Reading a minibinder's interface with MsrB

The target is peptide methionine sulfoxide reductase MsrB, an enzyme that repairs oxidized methionine. The site lies mostly on its loops, which mix aromatic rings, charged side chains and exposed backbone.

Target sequence: MTRKIEKTDAEWRAQLSPEEYQVARQKGTERAFTGRYWDCHEQGKYVCVCCGADLFSSEHKFDSGCGWPSFHSAAAPENVEETEDRSHFMLRTEVLCRDCGAHLGHVFEDGPAPTGLRYCINSVSVKLEQDE

Starting minibinder, 91 residues: HLSKAEREYLRKHMDLFALIVEVMAEMVEEEEDEEMKEMVEKLRKIVEELREKADDELLDKLLDGLFDFAMKYPAMMRRVMQEVRRRRAAQ

Modelled complex:
Amino acid sequence: MTRKIEKTDAEWRAQLSPEEYQVARQKGTERAFTGRYWDCHEQGKYVCVCCGADLFSSEHKFDSGCGWPSFHSAAAPENVEETEDRSHFMLRTEVLCRDCGAHLGHVFEDGPAPTGLRYCINSVSVKLEQDE
Amino acid sequence: HLSKAEREYLRKHMDLFALIVEVMAEMVEEEEDEEMKEMVEKLRKIVEELREKADDELLDKLLDGLFDFAMKYPAMMRRVMQEVRRRRAAQ
């Protein structure tokens, strides 16, 4: 698997805050209801915290009640990657930034129309670029 | 255990969490699910105690309780959050 953006682990550690590194590079999960975006309703695009790729849009964001920012669609589906995750004795679909491999969260099939999907994303893995 | 950042966030936004639990309590009154009601009553008591004194253990229990409820009753939690958003927009 070849990434458009490749950096050493040391380079990512130098670029990212400890929490960003732990979640986006080490597949951690922010605790529910503690992130900056789970209750955010500002308009804009959510880009990868690591590489800046366009990932999600506020227009697809919905109030899921799960404690993480949730989207029914990716703004740029070609920029997200989905892979099987069997961690914690569960089968889930992990969502990654395709360009740099950042761990973003998981996608579920219990979401609202139009897609029926729920991309459940860690706030620390994305950065909101607000519309003016 | 709560990180320093998590504690700061919770303290800054306690009015929001209190409103969430208030709406939860209102909505579950109409339900016949006793476990649902018990979970919400525990959360209501935690919020009540937190208004009287800061306590990191109670903050931790609040977050765990909210998460447990959201996982067990996701449809109700979505309804709760929709109503919370509506009330905040009216202010």

The binder's helices 1, 3 and 4 face target stretches around Arg31 to His41, Asp63 to Trp68, and Asp110. All structures and binding changes here are computed predictions, not experimental observations. Each trial edits the best binder so far, called the template, and is compared with it.

In trial 1, for the p.His1Trp/p.Met81Thr/p.Arg85Asn variant, predicted affinity declines sharply. On the template's helix 4, Met81 rests against target Trp38, while Arg85 meets target His41 and forms a salt bridge with target Asp63. Binder His1 only grazes target Arg31. The variant cannot be placed reliably. Shorter helix 4 side chains may fail to reach their partners, but no edit is isolated.

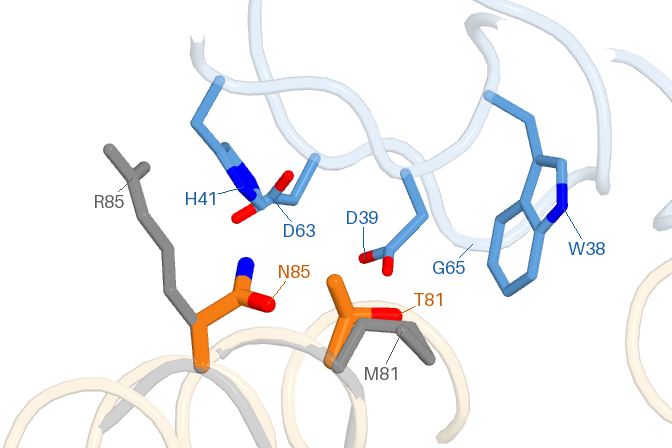
Edits p.Met81Thr/p.Arg85Asn on the template's pose, with old side chains gray, new ones orange, and target residues, including Trp38, His41 and Asp63, blue. These views use one predicted model apiece and draw its polar contacts as dashes; the text goes by what most predictions agree on, which may be fewer bonds.

Per the model, trial 2's p.His1Gln/p.Leu2Tyr/p.Leu66Asp probably lowers affinity greatly, leaving no dependable pose. The first two positions sit in a loop that brushes target Arg31, whereas Leu66, on helix 3, lies against target Phe33. Putting a charge into that hydrophobic contact is the likeliest cost.

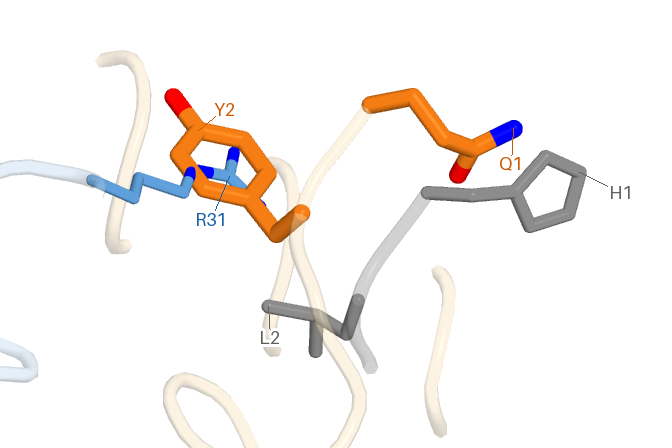
Edits p.His1Gln/p.Leu2Tyr on the template's pose, near target Arg31.

I'd call p.Phe67Asp, trial 3, a heavy loser for predicted binding. Phe67 on helix 3 contacts target Ala32 and Trp68, and the variant has no convincing placement. A short carboxylate is probably costly to strip of water beside these nonpolar groups.

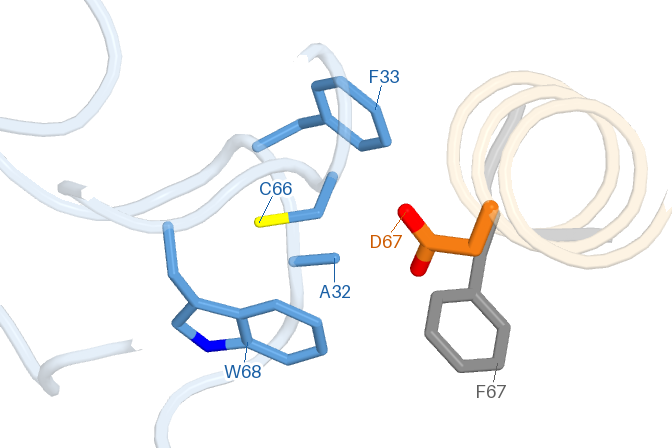
Edit p.Phe67Asp on the template's pose, near target Ala32 and Trp68.

Trial 4's p.Glu6Thr/p.Tyr9Leu/p.Leu63Trp variant, modelled with the target, is seemingly a much weaker binder. Binder Glu6 and Leu63 originally touch target Arg31 and Thr34, while Tyr9 on helix 1 touches Thr34 and hydrogen-bonds to target Trp38. Leucine cannot make that bond and tryptophan may crowd the loop, but without a trustworthy pose the cause stays open.

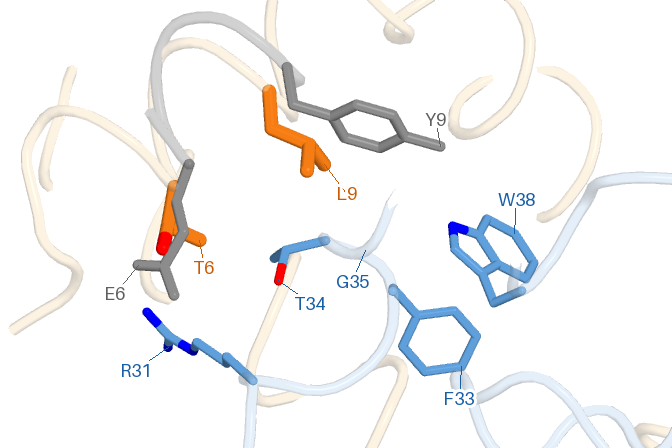
Edits p.Glu6Thr/p.Tyr9Leu on the template's pose, near target Arg31, Thr34 and Trp38.

In trial 5, for p.Glu6Asp/p.Asp64Tyr/p.Phe67Trp, computed affinity falls steeply, and the pose is uncertain. The edits shorten a helix 1 contact, remove the charge that pairs binder Asp64 with target Arg31, and enlarge the ring beside target Trp68. Any of these could contribute.

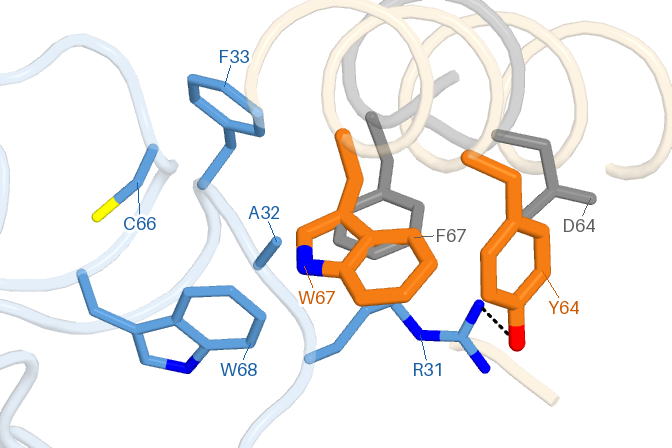
Edits p.Asp64Tyr/p.Phe67Trp near target Arg31, Ala32 and Trp68.

Per the model, p.Leu16Tyr in trial 6 probably lowers affinity. On helix 1, tyrosine keeps leucine's contact with target Trp38 and also reaches target Asp39, but binder Arg88 loses its salt bridge to that aspartate. The added contact may displace a more useful one.

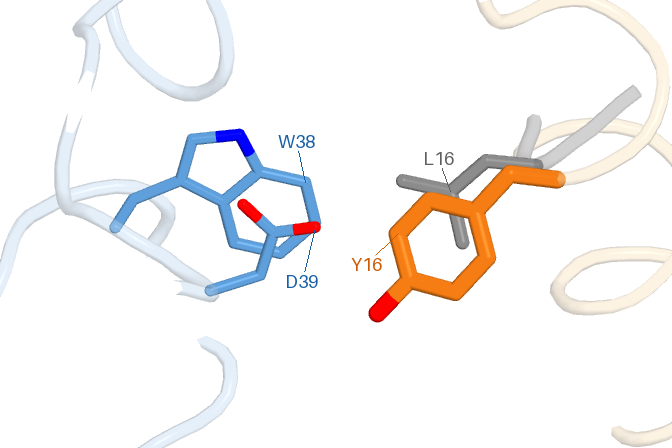
Edit p.Leu16Tyr near target Trp38 and Asp39.

I'd call p.Asp60Phe, trial 7, a winner for predicted binding, and it becomes the template. Asp60 on helix 3 makes a salt bridge and a backbone hydrogen bond with target Arg31; phenylalanine simply leans against that arginine. Binder Leu63 shifts from target Arg31 and Thr34 to Phe33, and binder Glu6 leaves Arg31. Binder Ala70 and Arg78 gain target Cys66 and Phe62, respectively. This wider repacking may outweigh the lost charge pair.

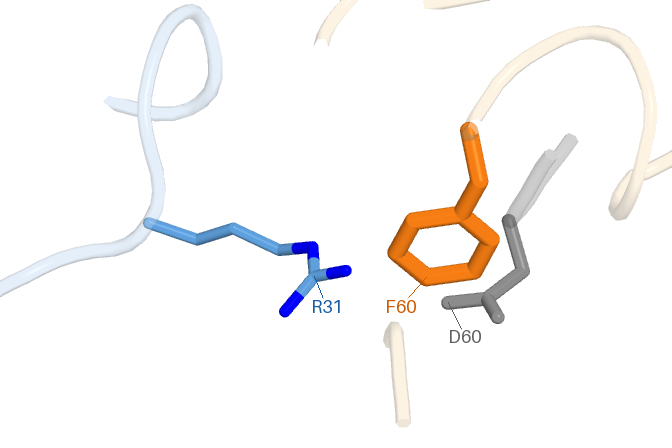
Edit p.Asp60Phe beside target Arg31.

Trial 8's p.Met77Asn variant, modelled in the complex, appears to bind far more weakly. Met77 on helix 4 covers target Gly65, whereas asparagine hydrogen-bonds to the backbone of target Ser64. Glycine leaves its backbone open to close packing, which a flexible nonpolar side chain probably exploits better.

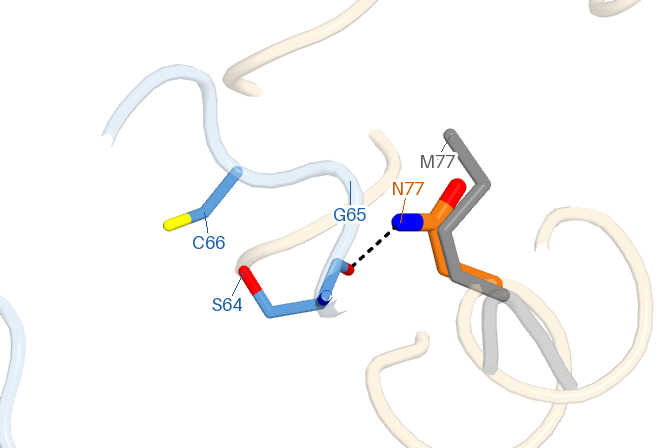
Edit p.Met77Asn near target Ser64 and Gly65.

In trial 9, for p.Tyr9Phe/p.Phe60Asp/p.Met71Arg, predicted affinity drops sharply. Without the hydroxyl, binder Phe9 keeps target Thr34 but loses the hydrogen bond to target Trp38. Binder Met71 skims target Arg118, and its replacement finds no lasting partner. Binder Asp60 and Asp64 again pair with target Arg31, but binder contacts with target Phe33, Cys66 and Asp110 are lost, from Leu63, Ala70 and Arg78 respectively. The restored salt bridges apparently do not compensate.

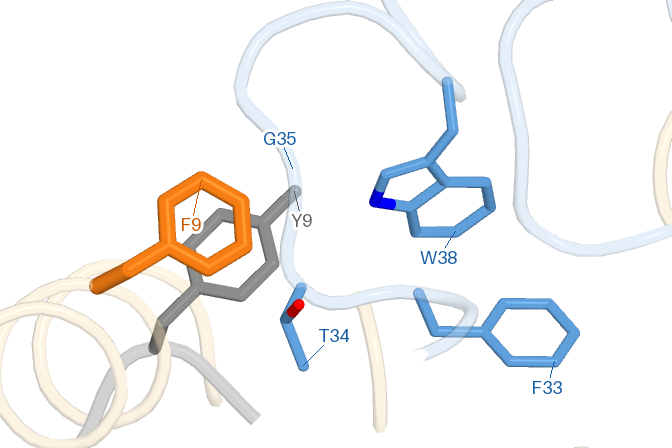
Edit p.Tyr9Phe near target Thr34 and Trp38.

Per the model, trial 10's p.Phe17Ile/p.Leu63Trp/p.Leu66Glu probably cuts affinity severely, and no credible pose emerges. All three original side chains touch target Phe33, and binder Phe17 also meets target Trp38. Reshaping this hydrophobic cluster while adding a charge plausibly disrupts it.

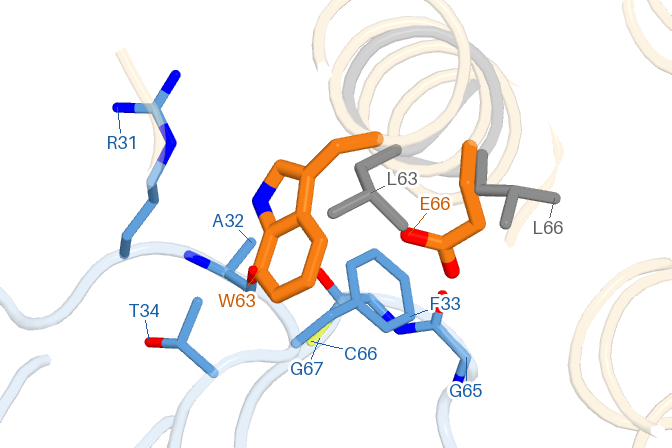
Edits p.Leu63Trp/p.Leu66Glu on the template's pose, around target Phe33.

I'd call p.Met77Lys, trial 11, a major loser for computed binding. Methionine's contact with target Gly65 gives way to an unresolved pose. Lysine is similarly long and flexible, so its charge is the likely problem.

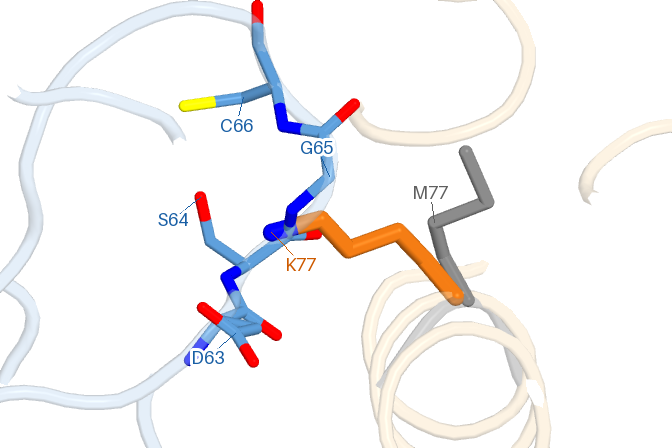
Edit p.Met77Lys on the template's pose, near target Asp63 to Cys66.

Trial 12's p.Arg88His variant, as modelled, is seemingly a weaker binder. Arg88 on helix 4 forms a salt bridge with target Asp39; histidine, shorter and mostly neutral, holds no stable contact. Together with trial 6, this suggests the bridge matters.

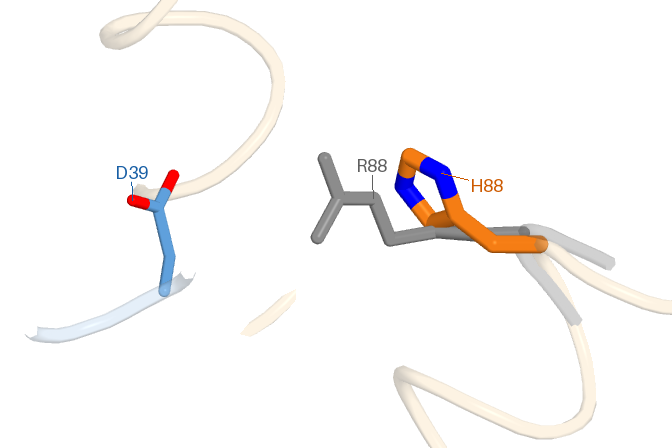
Edit p.Arg88His near target Asp39.

In trial 13, for p.Phe67Trp alone, expected affinity declines greatly. Both rings touch target Trp68, so the contacts do not explain the loss, though extra bulk might.

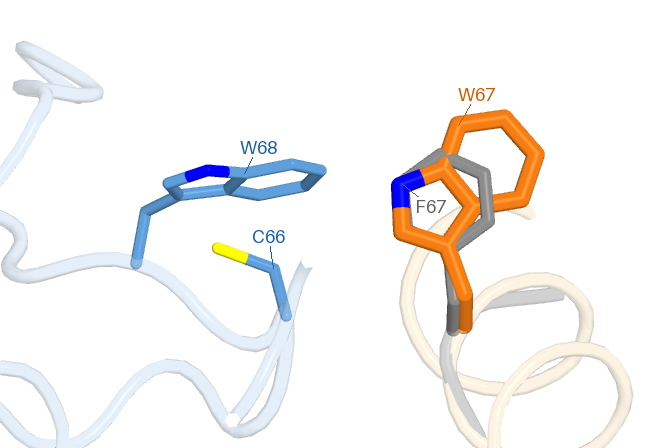
Edit p.Phe67Trp near target Cys66 and Trp68.

Per the model, p.Arg78Glu in trial 14 probably lowers affinity drastically. Arg78 on helix 4 lies along target Phe62 and Pro112 and hydrogen-bonds to the backbone of target Asp110. The variant has no reliable pose. Glutamate's side chain cannot donate that bond, and nearby target acids may repel it.

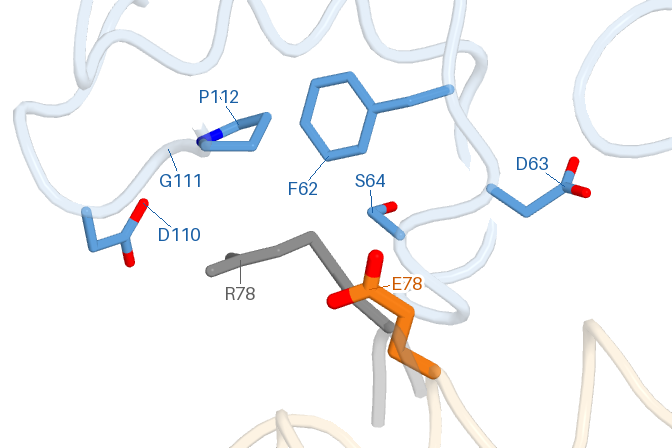
Edit p.Arg78Glu near target Phe62, Asp110 and Pro112.

I'd call p.Ala70Thr, trial 15, a loser by a wide margin for predicted binding. Ala70 on helix 3 touches target Cys66. Threonine keeps that contact and adds packing and a backbone hydrogen bond at target Gly65. These gains do not explain the result; perhaps a branched side chain fits poorly so close to the loop.

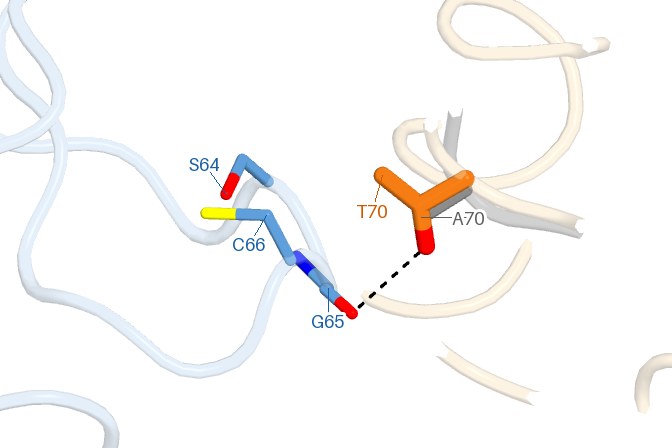
Edit p.Ala70Thr near target Gly65 and Cys66.

Trial 16's p.Glu6His/p.Arg78Phe/p.Arg85Gly variant, modelled with the target, seems to bind more weakly. It adopts a different pose, in which binder positions 78 and 85 lose their hold on target Phe62, Asp110, Pro112 and His41. Binder position 6, previously just grazing target Thr34, now touches and hydrogen-bonds to target Glu78. Removing both arginines may release helix 4.

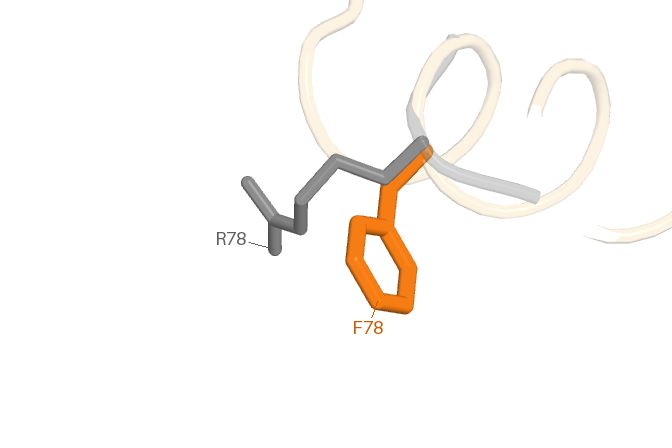
Edit p.Arg78Phe, with the template laid onto the new pose and no target residue close enough to draw.

In trial 17, for p.Met77His, predicted affinity falls sharply, and the binder cannot be placed with confidence. A rigid, polar ring presumably covers target Gly65 poorly. Asparagine, lysine and histidine thus all suggest a preference for nonpolar packing here.

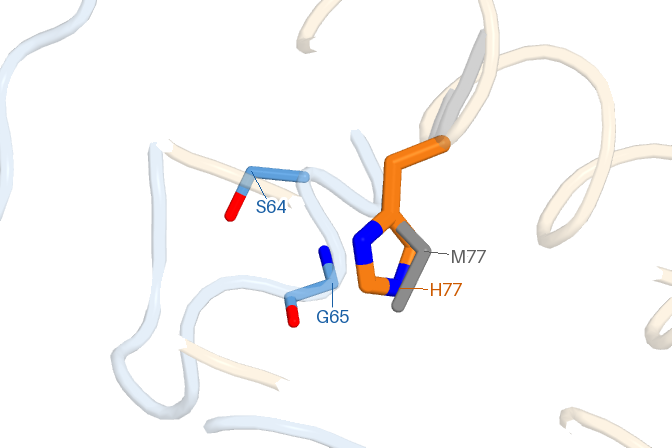
Edit p.Met77His on the template's pose, near target Ser64 and Gly65.

Per the model, p.Phe67Gln in trial 18 probably boosts affinity, and it joins p.Asp60Phe in the template. Glutamine retains the contact with target Trp68 and adds a hydrogen bond to the backbone of target Cys66. It seems to offer reach and polarity without aspartate's charge or tryptophan's bulk.

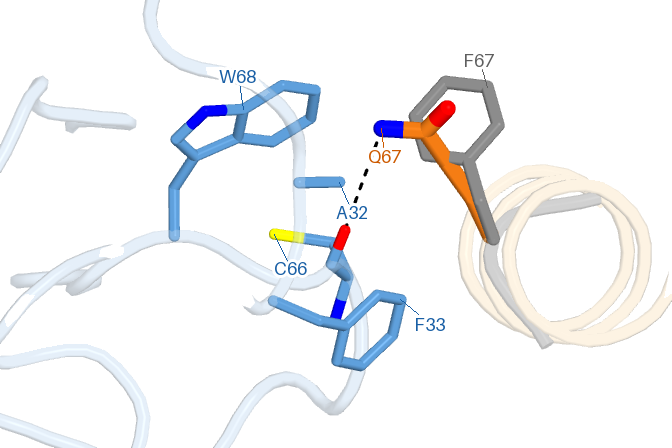
Edit p.Phe67Gln near target Cys66 and Trp68.

I'd call p.Tyr9Ser/p.Leu10Arg/p.Phe60Asp, trial 19, a winner for predicted binding, and all three edits are kept. On helix 1, Ser9 still touches target Thr34 and bonds to its backbone, replacing tyrosine's hydrogen bonds to target Gly35 and Trp38. Binder Arg10 preserves leucine's packing against target Phe33 and Thr34 and adds a bond to the backbone of target Ala32, despite the like charge of target Arg31 nearby. Binder Asp60 gives up phenylalanine's contact with Arg31 and has no steady partner. Binder His13 gains target Trp38, and binder Gln67 gains target Phe33 as binder Leu66 leaves it. The new backbone bonds may drive the gain, but no single edit can take credit.

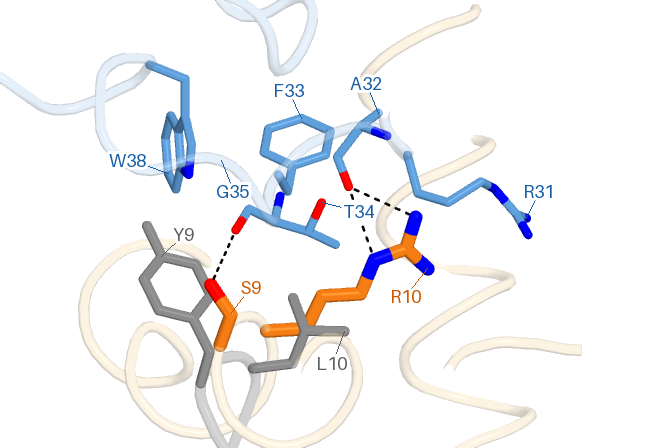
Edits p.Tyr9Ser/p.Leu10Arg near target Arg31 to Gly35 and Trp38.

This variant is the overall best, with a confidently modelled interface and far better predicted binding than the start. Because position 60 has reverted, its net edits are p.Tyr9Ser/p.Leu10Arg/p.Phe67Gln.

Final sequence: HLSKAERESRRKHMDLFALIVEVMAEMVEEEEDEEMKEMVEKLRKIVEELREKADDELLDKLLDGLQDFAMKYPAMMRRVMQEVRRRRAAQ

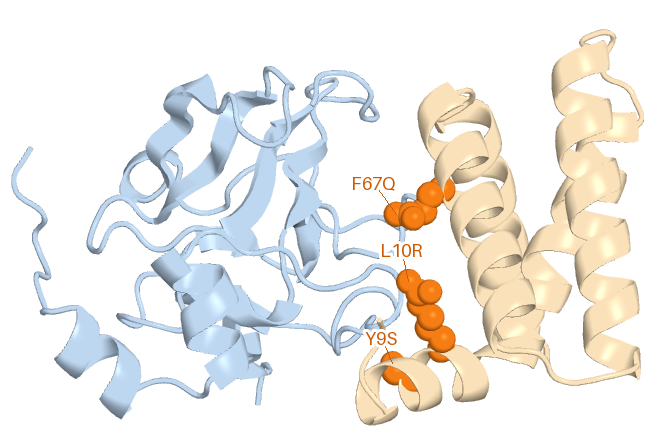
The final complex, with target pale blue, binder pale orange, and side chains that differ from the start as orange spheres.

The predictions favor a binder that covers target Phe33 and Trp38 with hydrophobic side chains, here Leu16, Phe17 and Leu63. They also favor polar residues that pack while bonding to loop backbone: binder Gln67 at target Cys66, binder Arg78 at target Asp110 and, less certainly because they arrive together, binder Ser9 and Arg10 at target Thr34 and Ala32. Against target Gly65 and Cys66, they prefer the binder's nonpolar Met77 and small Ala70, and opposite target Asp39, its positive Arg88. The best choice at binder position 60 appears to depend on the other edits present.

They disfavor acids at binder positions 67 and 78, and possibly 66, along with polar replacements at 77, tryptophan at 67, threonine at 70 and tyrosine at 16. A new hydrogen bond seems to help only when the side chain carrying it also suits its surroundings.